# Fitting a helical minibinder to a DUF4440 domain-containing protein

This site on a DUF4440 domain-containing protein poses a mixed chemical problem. Aromatic and aliphatic side chains on its strands offer a greasy surface to cover, but acidic and basic residues border that surface. A binder has to fit the nonpolar middle while accommodating the charges at the rim.

Target sequence: MDTEIRQLEEALRIAMLTSDVAALDGLIADALIFVGPSGEVFGKQDDLALHRSGRQKLSMAEWQSVEIALHDQTAVALTTADLAGTFDGAAFSGRFRYCRFWGKTDGVWQVLGGSVVALPPAMETIA

Starting minibinder, 63 residues: SFQLLSAEEMERFRGMGPPAAALLEFQERARRGELSPEEEEQARVLQEAMMDFAEEKEEARRQ

The two are predicted to dock like this:
Amino acid sequence: MDTEIRQLEEALRIAMLTSDVAALDGLIADALIFVGPSGEVFGKQDDLALHRSGRQKLSMAEWQSVEIALHDQTAVALTTADLAGTFDGAAFSGRFRYCRFWGKTDGVWQVLGGSVVALPPAMETIA
Amino acid sequence: SFQLLSAEEMERFRGMGPPAAALLEFQERARRGELSPEEEEQARVLQEAMMDFAEEKEEARRQ
């Protein structure tokens, strides 16, 4: 049913974790419109530049949940991700919510747009 | 020391998803006085590294 989009989300996870620029280039539409965590708008070149730079090195990328709304040749994937890594050796970690719009053009699914926000640290009530 | 950045200054970190989001969270905690000295140093080091990359991106675009 939504298996194809889950496989694409998994491919994206691996590409991000390994900074696989060629894989990212194939998964992301040239006309990408993405909204970053501070409301900044960026495109495919900004995203690829980060990975191409080698400055970000993820040590963990785990999709805690992937919720999908599929409609014809489009899909919305709402992914809750736990990420950790370094940027030039400076550590970062967090929980994030990605909302990605996937579109299928000429038989190929690519991310057309999306947004990411940081979620607060888990404030779990321990019983 | 760790400096709180405006939304306009954070714009320089476009395309730096996870590190930028983490830095934003550090800023929110700092405003609430919730960072330890170790966390302030971590935030400062992360901010400095990201600003260096942002400057390199801006220089590359001008060429």

At the start, binder Pro18, Pro19 and Ala21 in helix 2 lie against a patch that includes target Phe87, Phe92 and Phe96. Helix 3 runs past target Ala90 and Phe87 toward Arg55, while helix 1 and the following loop approach target Glu40.

The structures and binding effects described here are a prediction model's guesses, presumably reasonable but not measured. Each variant is compared with its parent, the best design so far, and its edits carry forward only if it beats that parent.

## 1. p.Glu11Asn and p.Pro18Phe

Binder Glu11 in helix 1 rests against target Glu40, and binder Pro18 sits on target Leu83, Phe92 and Phe96. With both replaced, predicted binding is far weaker. The model cannot place the variant reliably. A phenyl ring may be too large for the proline's niche, though the asparagine could also contribute.

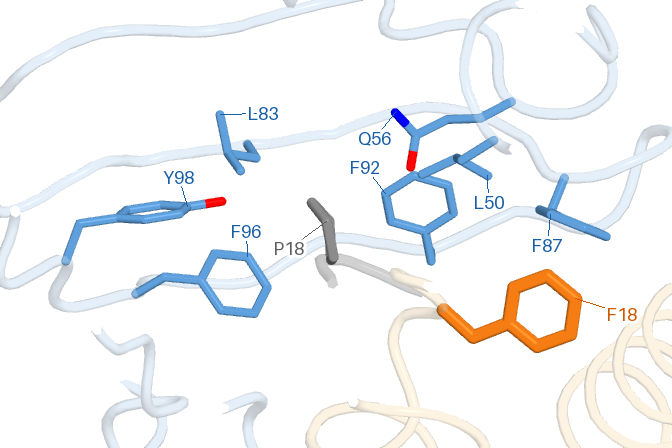
The p.Pro18Phe edit on the parent's pose near target Leu83, Phe92 and Phe96, with the old side chain gray, the new one orange and target residues blue. Here and below, any dashes link polar atoms that lie close in one sampled model; the description keeps to bonds found in a majority of the models.

## 2. p.Leu24Tyr and p.Ala49His

Binder Leu24 in helix 2 grazes target Pro37 and Ser38, while binder Ala49 in helix 3 contacts target Phe87. The variant scores about level with the parent. The tyrosine meets target Ser38, and the histidine reaches target Ala90 and hydrogen-bonds to the Asp88 backbone. Contacts lost elsewhere, with target Asp46 and Phe96, may offset these gains.

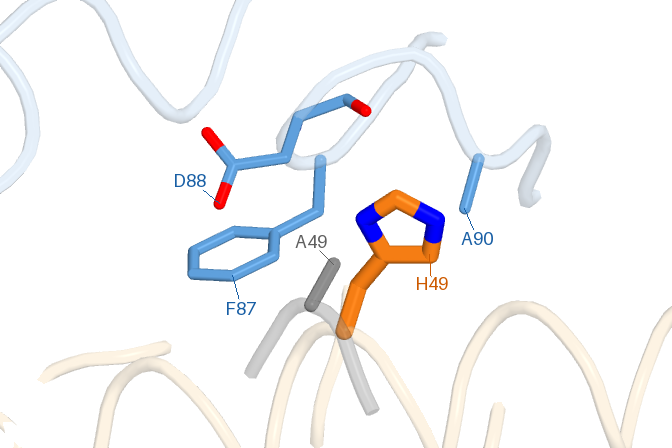
The p.Ala49His edit beside target Phe87, Asp88 and Ala90.

## 3. p.Val45Arg and p.Phe53Tyr

In helix 3, binder Val45 brushes target Ala90, and binder Phe53 lies among target Leu50, Ser53, Arg55 and Phe87. This pair outperforms the parent in silico, and both edits carry forward. The tyrosine keeps most of the ring's packing and adds a hydrogen bond to the backbone of target Leu50, while the arginine remains peripheral. That bond is a plausible explanation, although the edits are not separated.

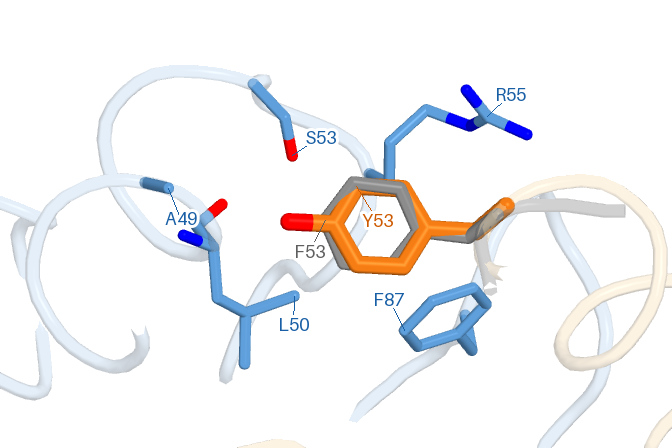
The p.Phe53Tyr edit among target Leu50, Ser53, Arg55 and Phe87.

## 4. p.Leu46Lys and p.Lys57Arg

Also in helix 3, binder Leu46 covers target Ala90 and Phe92, and binder Lys57 forms a salt bridge with target Asp46. By the model, the variant is much less likely to bind, and no dependable pose emerges. Arginine preserves the charge at 57, so suspicion falls on putting a charged lysine against a nonpolar patch.

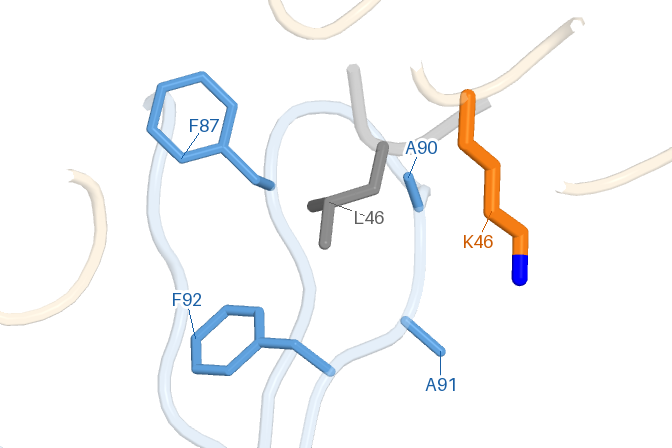
The p.Leu46Lys edit on the parent's pose, near target Ala90 and Phe92.

## 5. p.Gly17Pro and p.Pro19Ala

Where helix 2 begins, binder Gly17 skims target Pro37, and binder Pro19 lies on target Phe87 and Phe92. The variant scores far below the parent, and its placement is uncertain. Proline may forbid a backbone shape that glycine allows, while alanine offers the aromatic rings less surface.

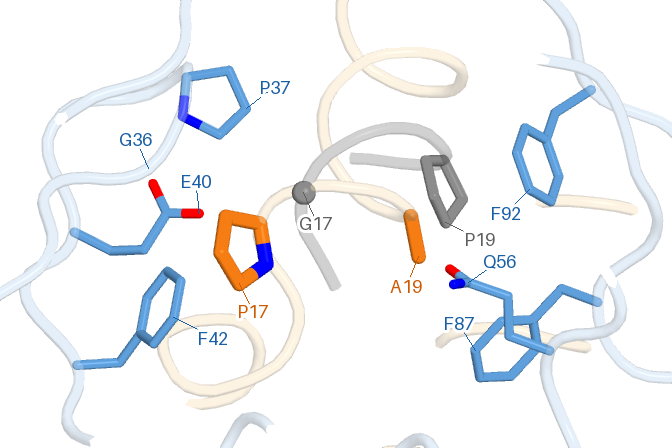
The p.Gly17Pro and p.Pro19Ala edits on the parent's pose, near target Pro37, Phe87 and Phe92.

## 6. p.Glu11Arg and p.Arg45Lys

Binder Glu11 sits against target Glu40, and binder Arg45 only just reaches target Ala90. Predicted binding is stronger, making this the new parent. Arg11 extends along target Ser38, Gly39 and Glu40, binder Ala20 gains contact with target Pro37, and the lysine stays marginal. Removing a negative charge beside a target acid may be what helps, but neither edit is tested alone.

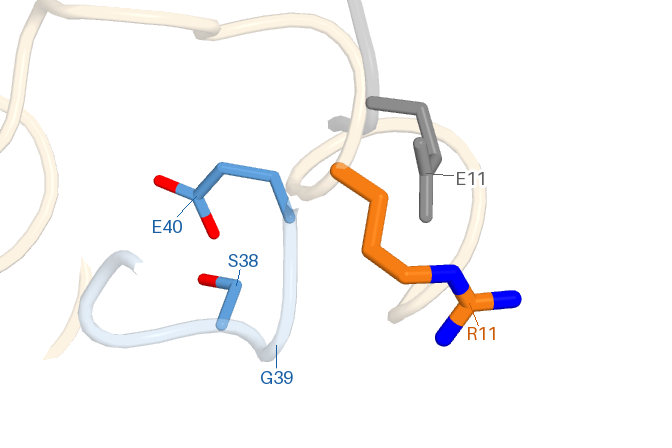
The p.Glu11Arg edit alongside target Ser38, Gly39 and Glu40.

## 7. p.Gly17Pro and p.Pro19Ala

The edits of variant 5 recur on the new parent, where binder Gly17 grazes target Pro37 and Val116, and binder Pro19 still meets target Phe87 and Phe92. The variant underperforms badly in silico, again without a credible pose. The changes at 11 and 45 apparently cannot compensate for disturbing the start of helix 2.

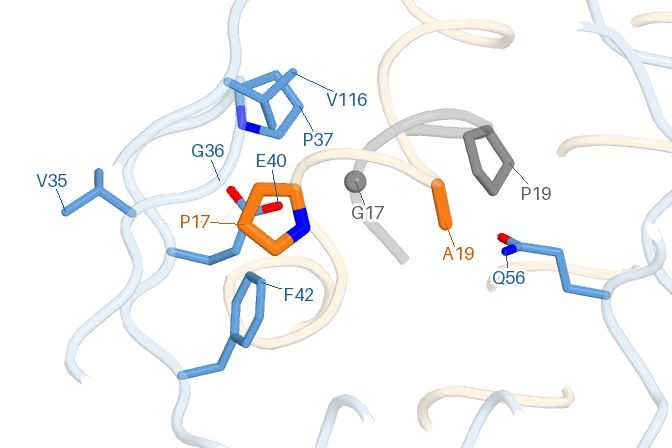
The p.Gly17Pro and p.Pro19Ala edits on the parent's pose, near target Pro37 and Val116.

## 8. p.Leu24Tyr and p.Leu46Trp

Binder Leu24 now rests on target Pro37, and binder Leu46 on target Ala90 and Phe92. Predicted binding becomes much weaker, and the model settles on no arrangement. Since an earlier parent tolerates Tyr24 in variant 2, the bulky tryptophan is the likelier problem.

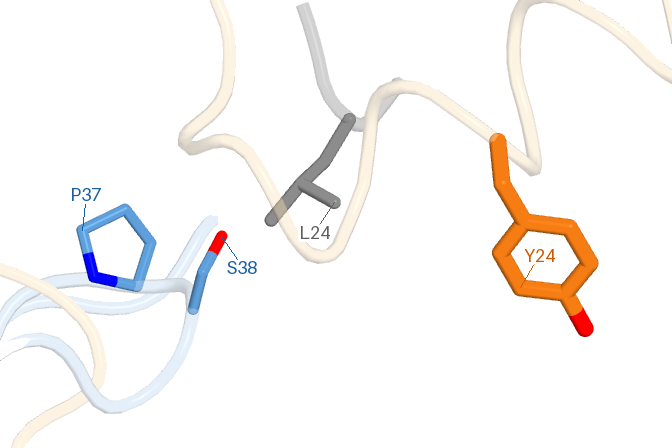
The p.Leu24Tyr edit on the parent's pose, beside target Pro37 and Ser38.

## 9. p.Arg14Met and p.Glu34Asp

Both positions lie in binder loops: Arg14 contacts target Phe42 and forms a salt bridge with Asp46, whereas binder Glu34 has no consistent target partner. The result scores far below the parent. Methionine merely brushes target Glu40 and Phe42, the pose shifts, and binder Tyr53 loses its hydrogen bond. The charge pair probably helps hold the binder in register.

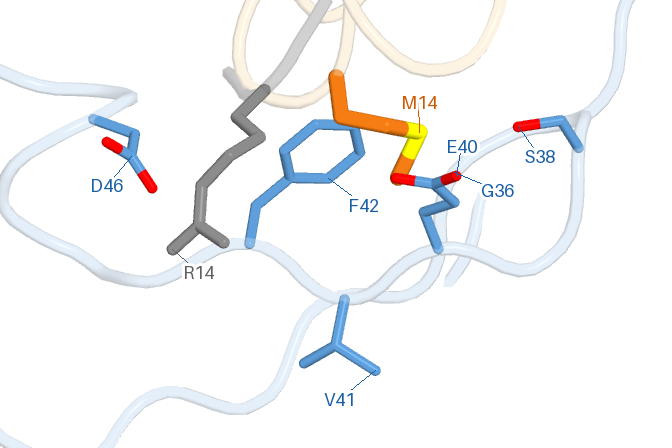
The p.Arg14Met edit near target Glu40, Phe42 and Asp46.

## 10. p.Met10Thr and p.Ala21Trp

Binder Met10 in helix 1 lightly touches target Ser38 and Glu40, while binder Ala21 nestles against target Pro37, Phe96 and Ala118. The variant is less likely to bind, by the model. Tryptophan reaches further, to target Phe42, Tyr98 and Val116, but binder Met16 loses target Leu50 and Phe87. The ring seems to make its contacts at the expense of neighbouring ones.

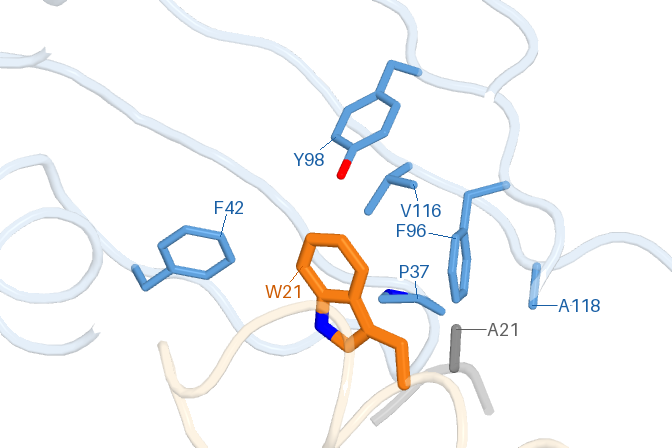
The p.Ala21Trp edit among target Pro37, Phe42, Phe96, Tyr98 and Val116.

## 11. p.Gly17Phe and p.Ala49Ile

Binder Gly17 skims target Pro37 and Val116, and binder Ala49 abuts target Phe87. Enlarging both leaves predicted binding far weaker, with no trustworthy pose. Either the phenyl ring or the branched isoleucine could prevent the helices from approaching closely.

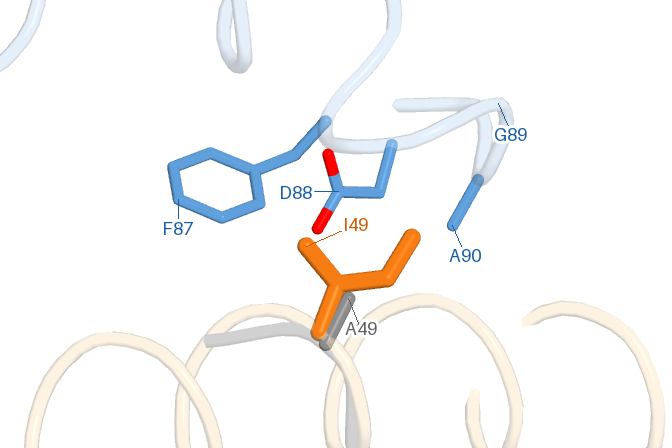
The p.Ala49Ile edit on the parent's pose, near target Phe87, Asp88 and Ala90.

## 12. p.Ala21Leu and p.Leu24Lys

Binder Ala21 and Leu24 share target Pro37, with the alanine also meeting target Phe96 and Ala118. In silico, the variant underperforms by a wide margin and cannot be positioned with confidence. Crowding at 21 and a charge replacing nonpolar contact at 24 are both reasonable suspects.

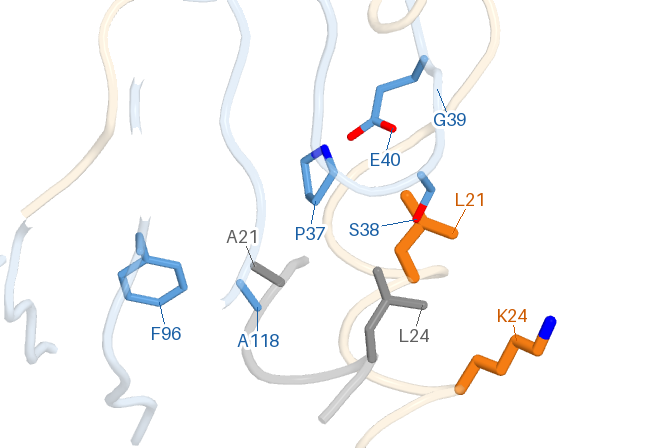
The p.Ala21Leu and p.Leu24Lys edits on the parent's pose, near target Pro37, Phe96 and Ala118.

## 13. p.Arg11Gly and p.Gln27Leu

Binder Arg11 runs along target Ser38, Gly39 and Glu40, while binder Gln27 in helix 2 makes no lasting target contact. The model finds this variant far less likely to bind and gives no reliable pose. There are thus no contacts to show whether the glycine, the leucine or their combination is responsible.

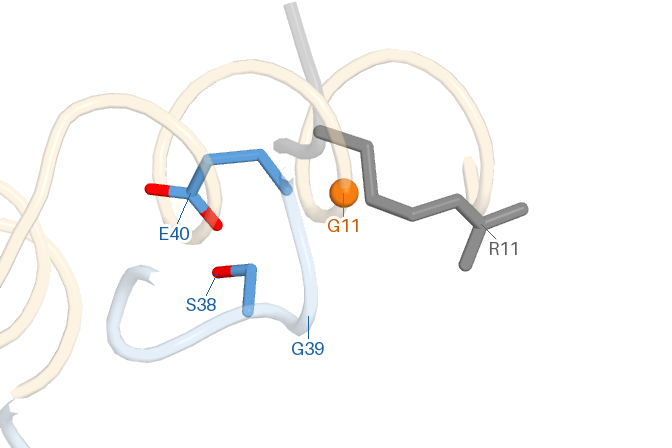
The p.Arg11Gly edit on the parent's pose, beside target Ser38, Gly39 and Glu40.

## 14. p.Phe13His and p.Glu34Tyr

Of these binder loop residues, Phe13 grazes target Glu40, and Glu34 has no steady role at the interface. The variant scores far below the parent, and its pose is unresolved. Target contacts do not explain the drop; perhaps the phenylalanine supports the binder's own fold.

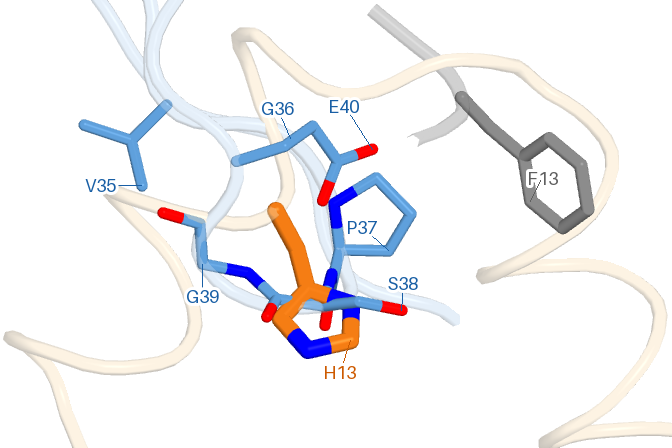
The p.Phe13His edit on the parent's pose, near target Pro37, Ser38 and Glu40.

## 15. p.Arg11Lys and p.Ala20Gly

Binder Arg11 contacts target Ser38 through Glu40, and binder Ala20 in helix 2 touches target Pro37. Predicted binding is much weaker. Neither new residue keeps a steady target contact, and binder Met16 loses its packing too. Glycine may loosen helix 2 as well as removing a methyl group from the interface.

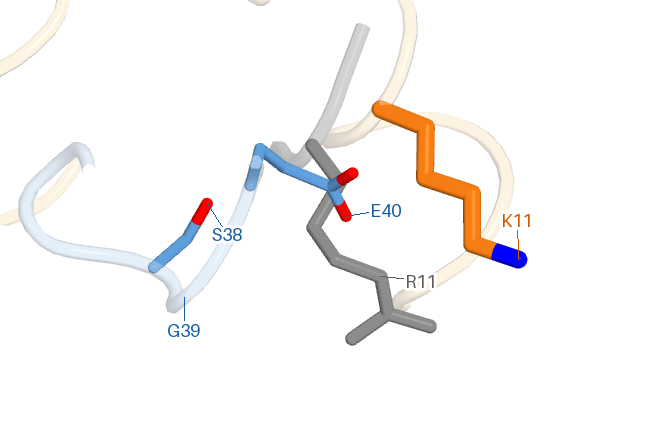
The p.Arg11Lys edit beside target Ser38, Gly39 and Glu40.

## 16. p.Phe13Ala and p.Ala21Met

Binder Phe13 brushes target Glu40, and binder Ala21 fits against target Pro37, Phe96 and Ala118. This combination heavily underperforms in silico. Ala13 has no stable target contact, and although methionine reaches target Val116, binder Pro18 loses target Phe96 and binder Ala20 loses target Pro37. Bulk at 21 may again displace its neighbours, possibly compounded by removing the ring at 13.

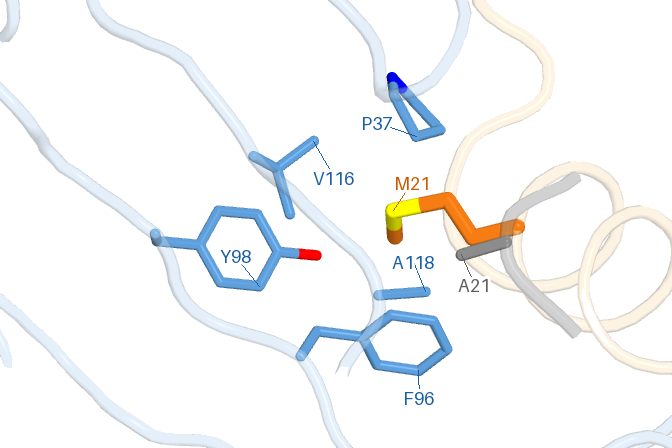
The p.Ala21Met edit among target Pro37, Phe96 and Val116.

## 17. p.Pro18Met and p.Leu46Val

Binder Pro18 sits on target Leu83 and Phe96, and binder Leu46 on target Ala90 and Phe92. Binding is far less likely, by the model. The binder shifts, leaving methionine without a steady partner and valine against target Phe101, outside the original site. Reshaping both nonpolar contacts probably spoils the fit that sets the pose.

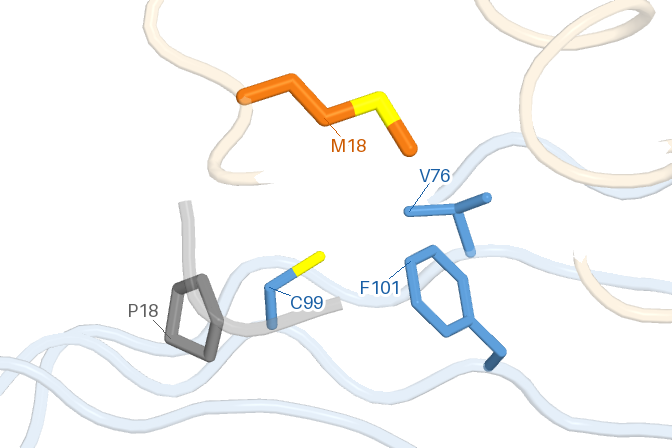
The p.Pro18Met edit, with the parent laid onto the variant's pose, and target Val76, Cys99 and Phe101.

## 18. p.Arg11Gly and p.Glu25Val

Binder Arg11 lies along target Ser38 through Glu40, and binder Glu25 in helix 2 just reaches target Pro121. Predicted binding is essentially unchanged. Glycine only grazes target Glu40, as valine does target Ala118. Unless valine compensates, the arginine's contacts appear dispensable, which shifts suspicion in variants 13 and 15 toward the accompanying edits.

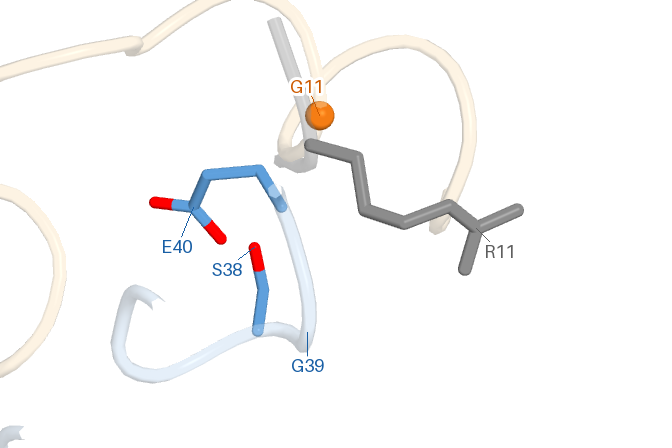
The p.Arg11Gly edit beside target Ser38, Gly39 and Glu40.

## 19. p.Glu34Asp and p.Leu46Phe

Binder Glu34 has no regular target contact, while binder Leu46 covers target Ala90 and Phe92. The variant scores far below the parent and yields no convincing pose. A rigid ring may fit poorly in the leucine's place, although Asp34, also present in variant 9, cannot be cleared.

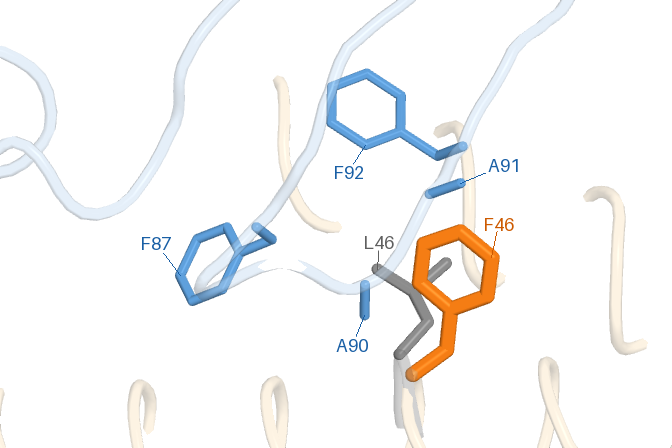
The p.Leu46Phe edit on the parent's pose, near target Phe87, Ala90 and Phe92.

## The best design and what the target wants

The best design is variant 6, which differs from the start by p.Glu11Arg, p.Val45Lys and p.Phe53Tyr. Its predicted binding is far stronger than the start's, and its interface is modelled with confidence.

Final sequence: SFQLLSAEEMRRFRGMGPPAAALLEFQERARRGELSPEEEEQARKLQEAMMDYAEEKEEARRQ

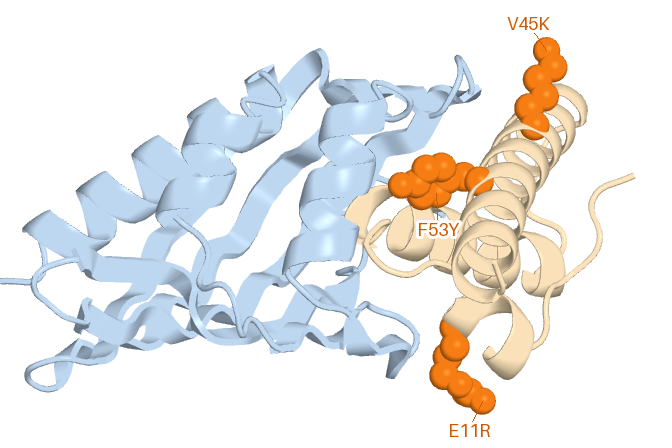
The final complex, with the target pale blue, the binder pale orange and the changed side chains Arg11, Lys45 and Tyr53 as orange spheres.

The predictions favor compact nonpolar side chains at the centre. Binder Pro18 and Pro19 cover target Leu83, Phe87, Phe92 and Phe96, while binder Ala20, Ala21 and Leu24 gather around target Pro37. Binder Leu46 suits target Ala90 and Phe92, and binder Met16, Ala49 and Met50 surround target Phe87.

At the rim, they favor matched polar groups: binder Arg14 paired with target Asp46, binder Glu56 with target Arg55, and a tyrosine at 53 that both packs and hydrogen-bonds to the backbone of target Leu50. Binder position 11, beside target Glu40, seems better without an acid, though it need not be arginine.

Because the edits come in pairs, lessons about single positions remain inferences. Still, the predictions argue against enlarging binder Gly17 or Ala21, replacing the prolines at 18 and 19, or changing the size or charge of Leu46. They also advise care with binder Phe13, despite its slight contact with the target, and with any larger side chain that gains contacts by costing its neighbours theirs.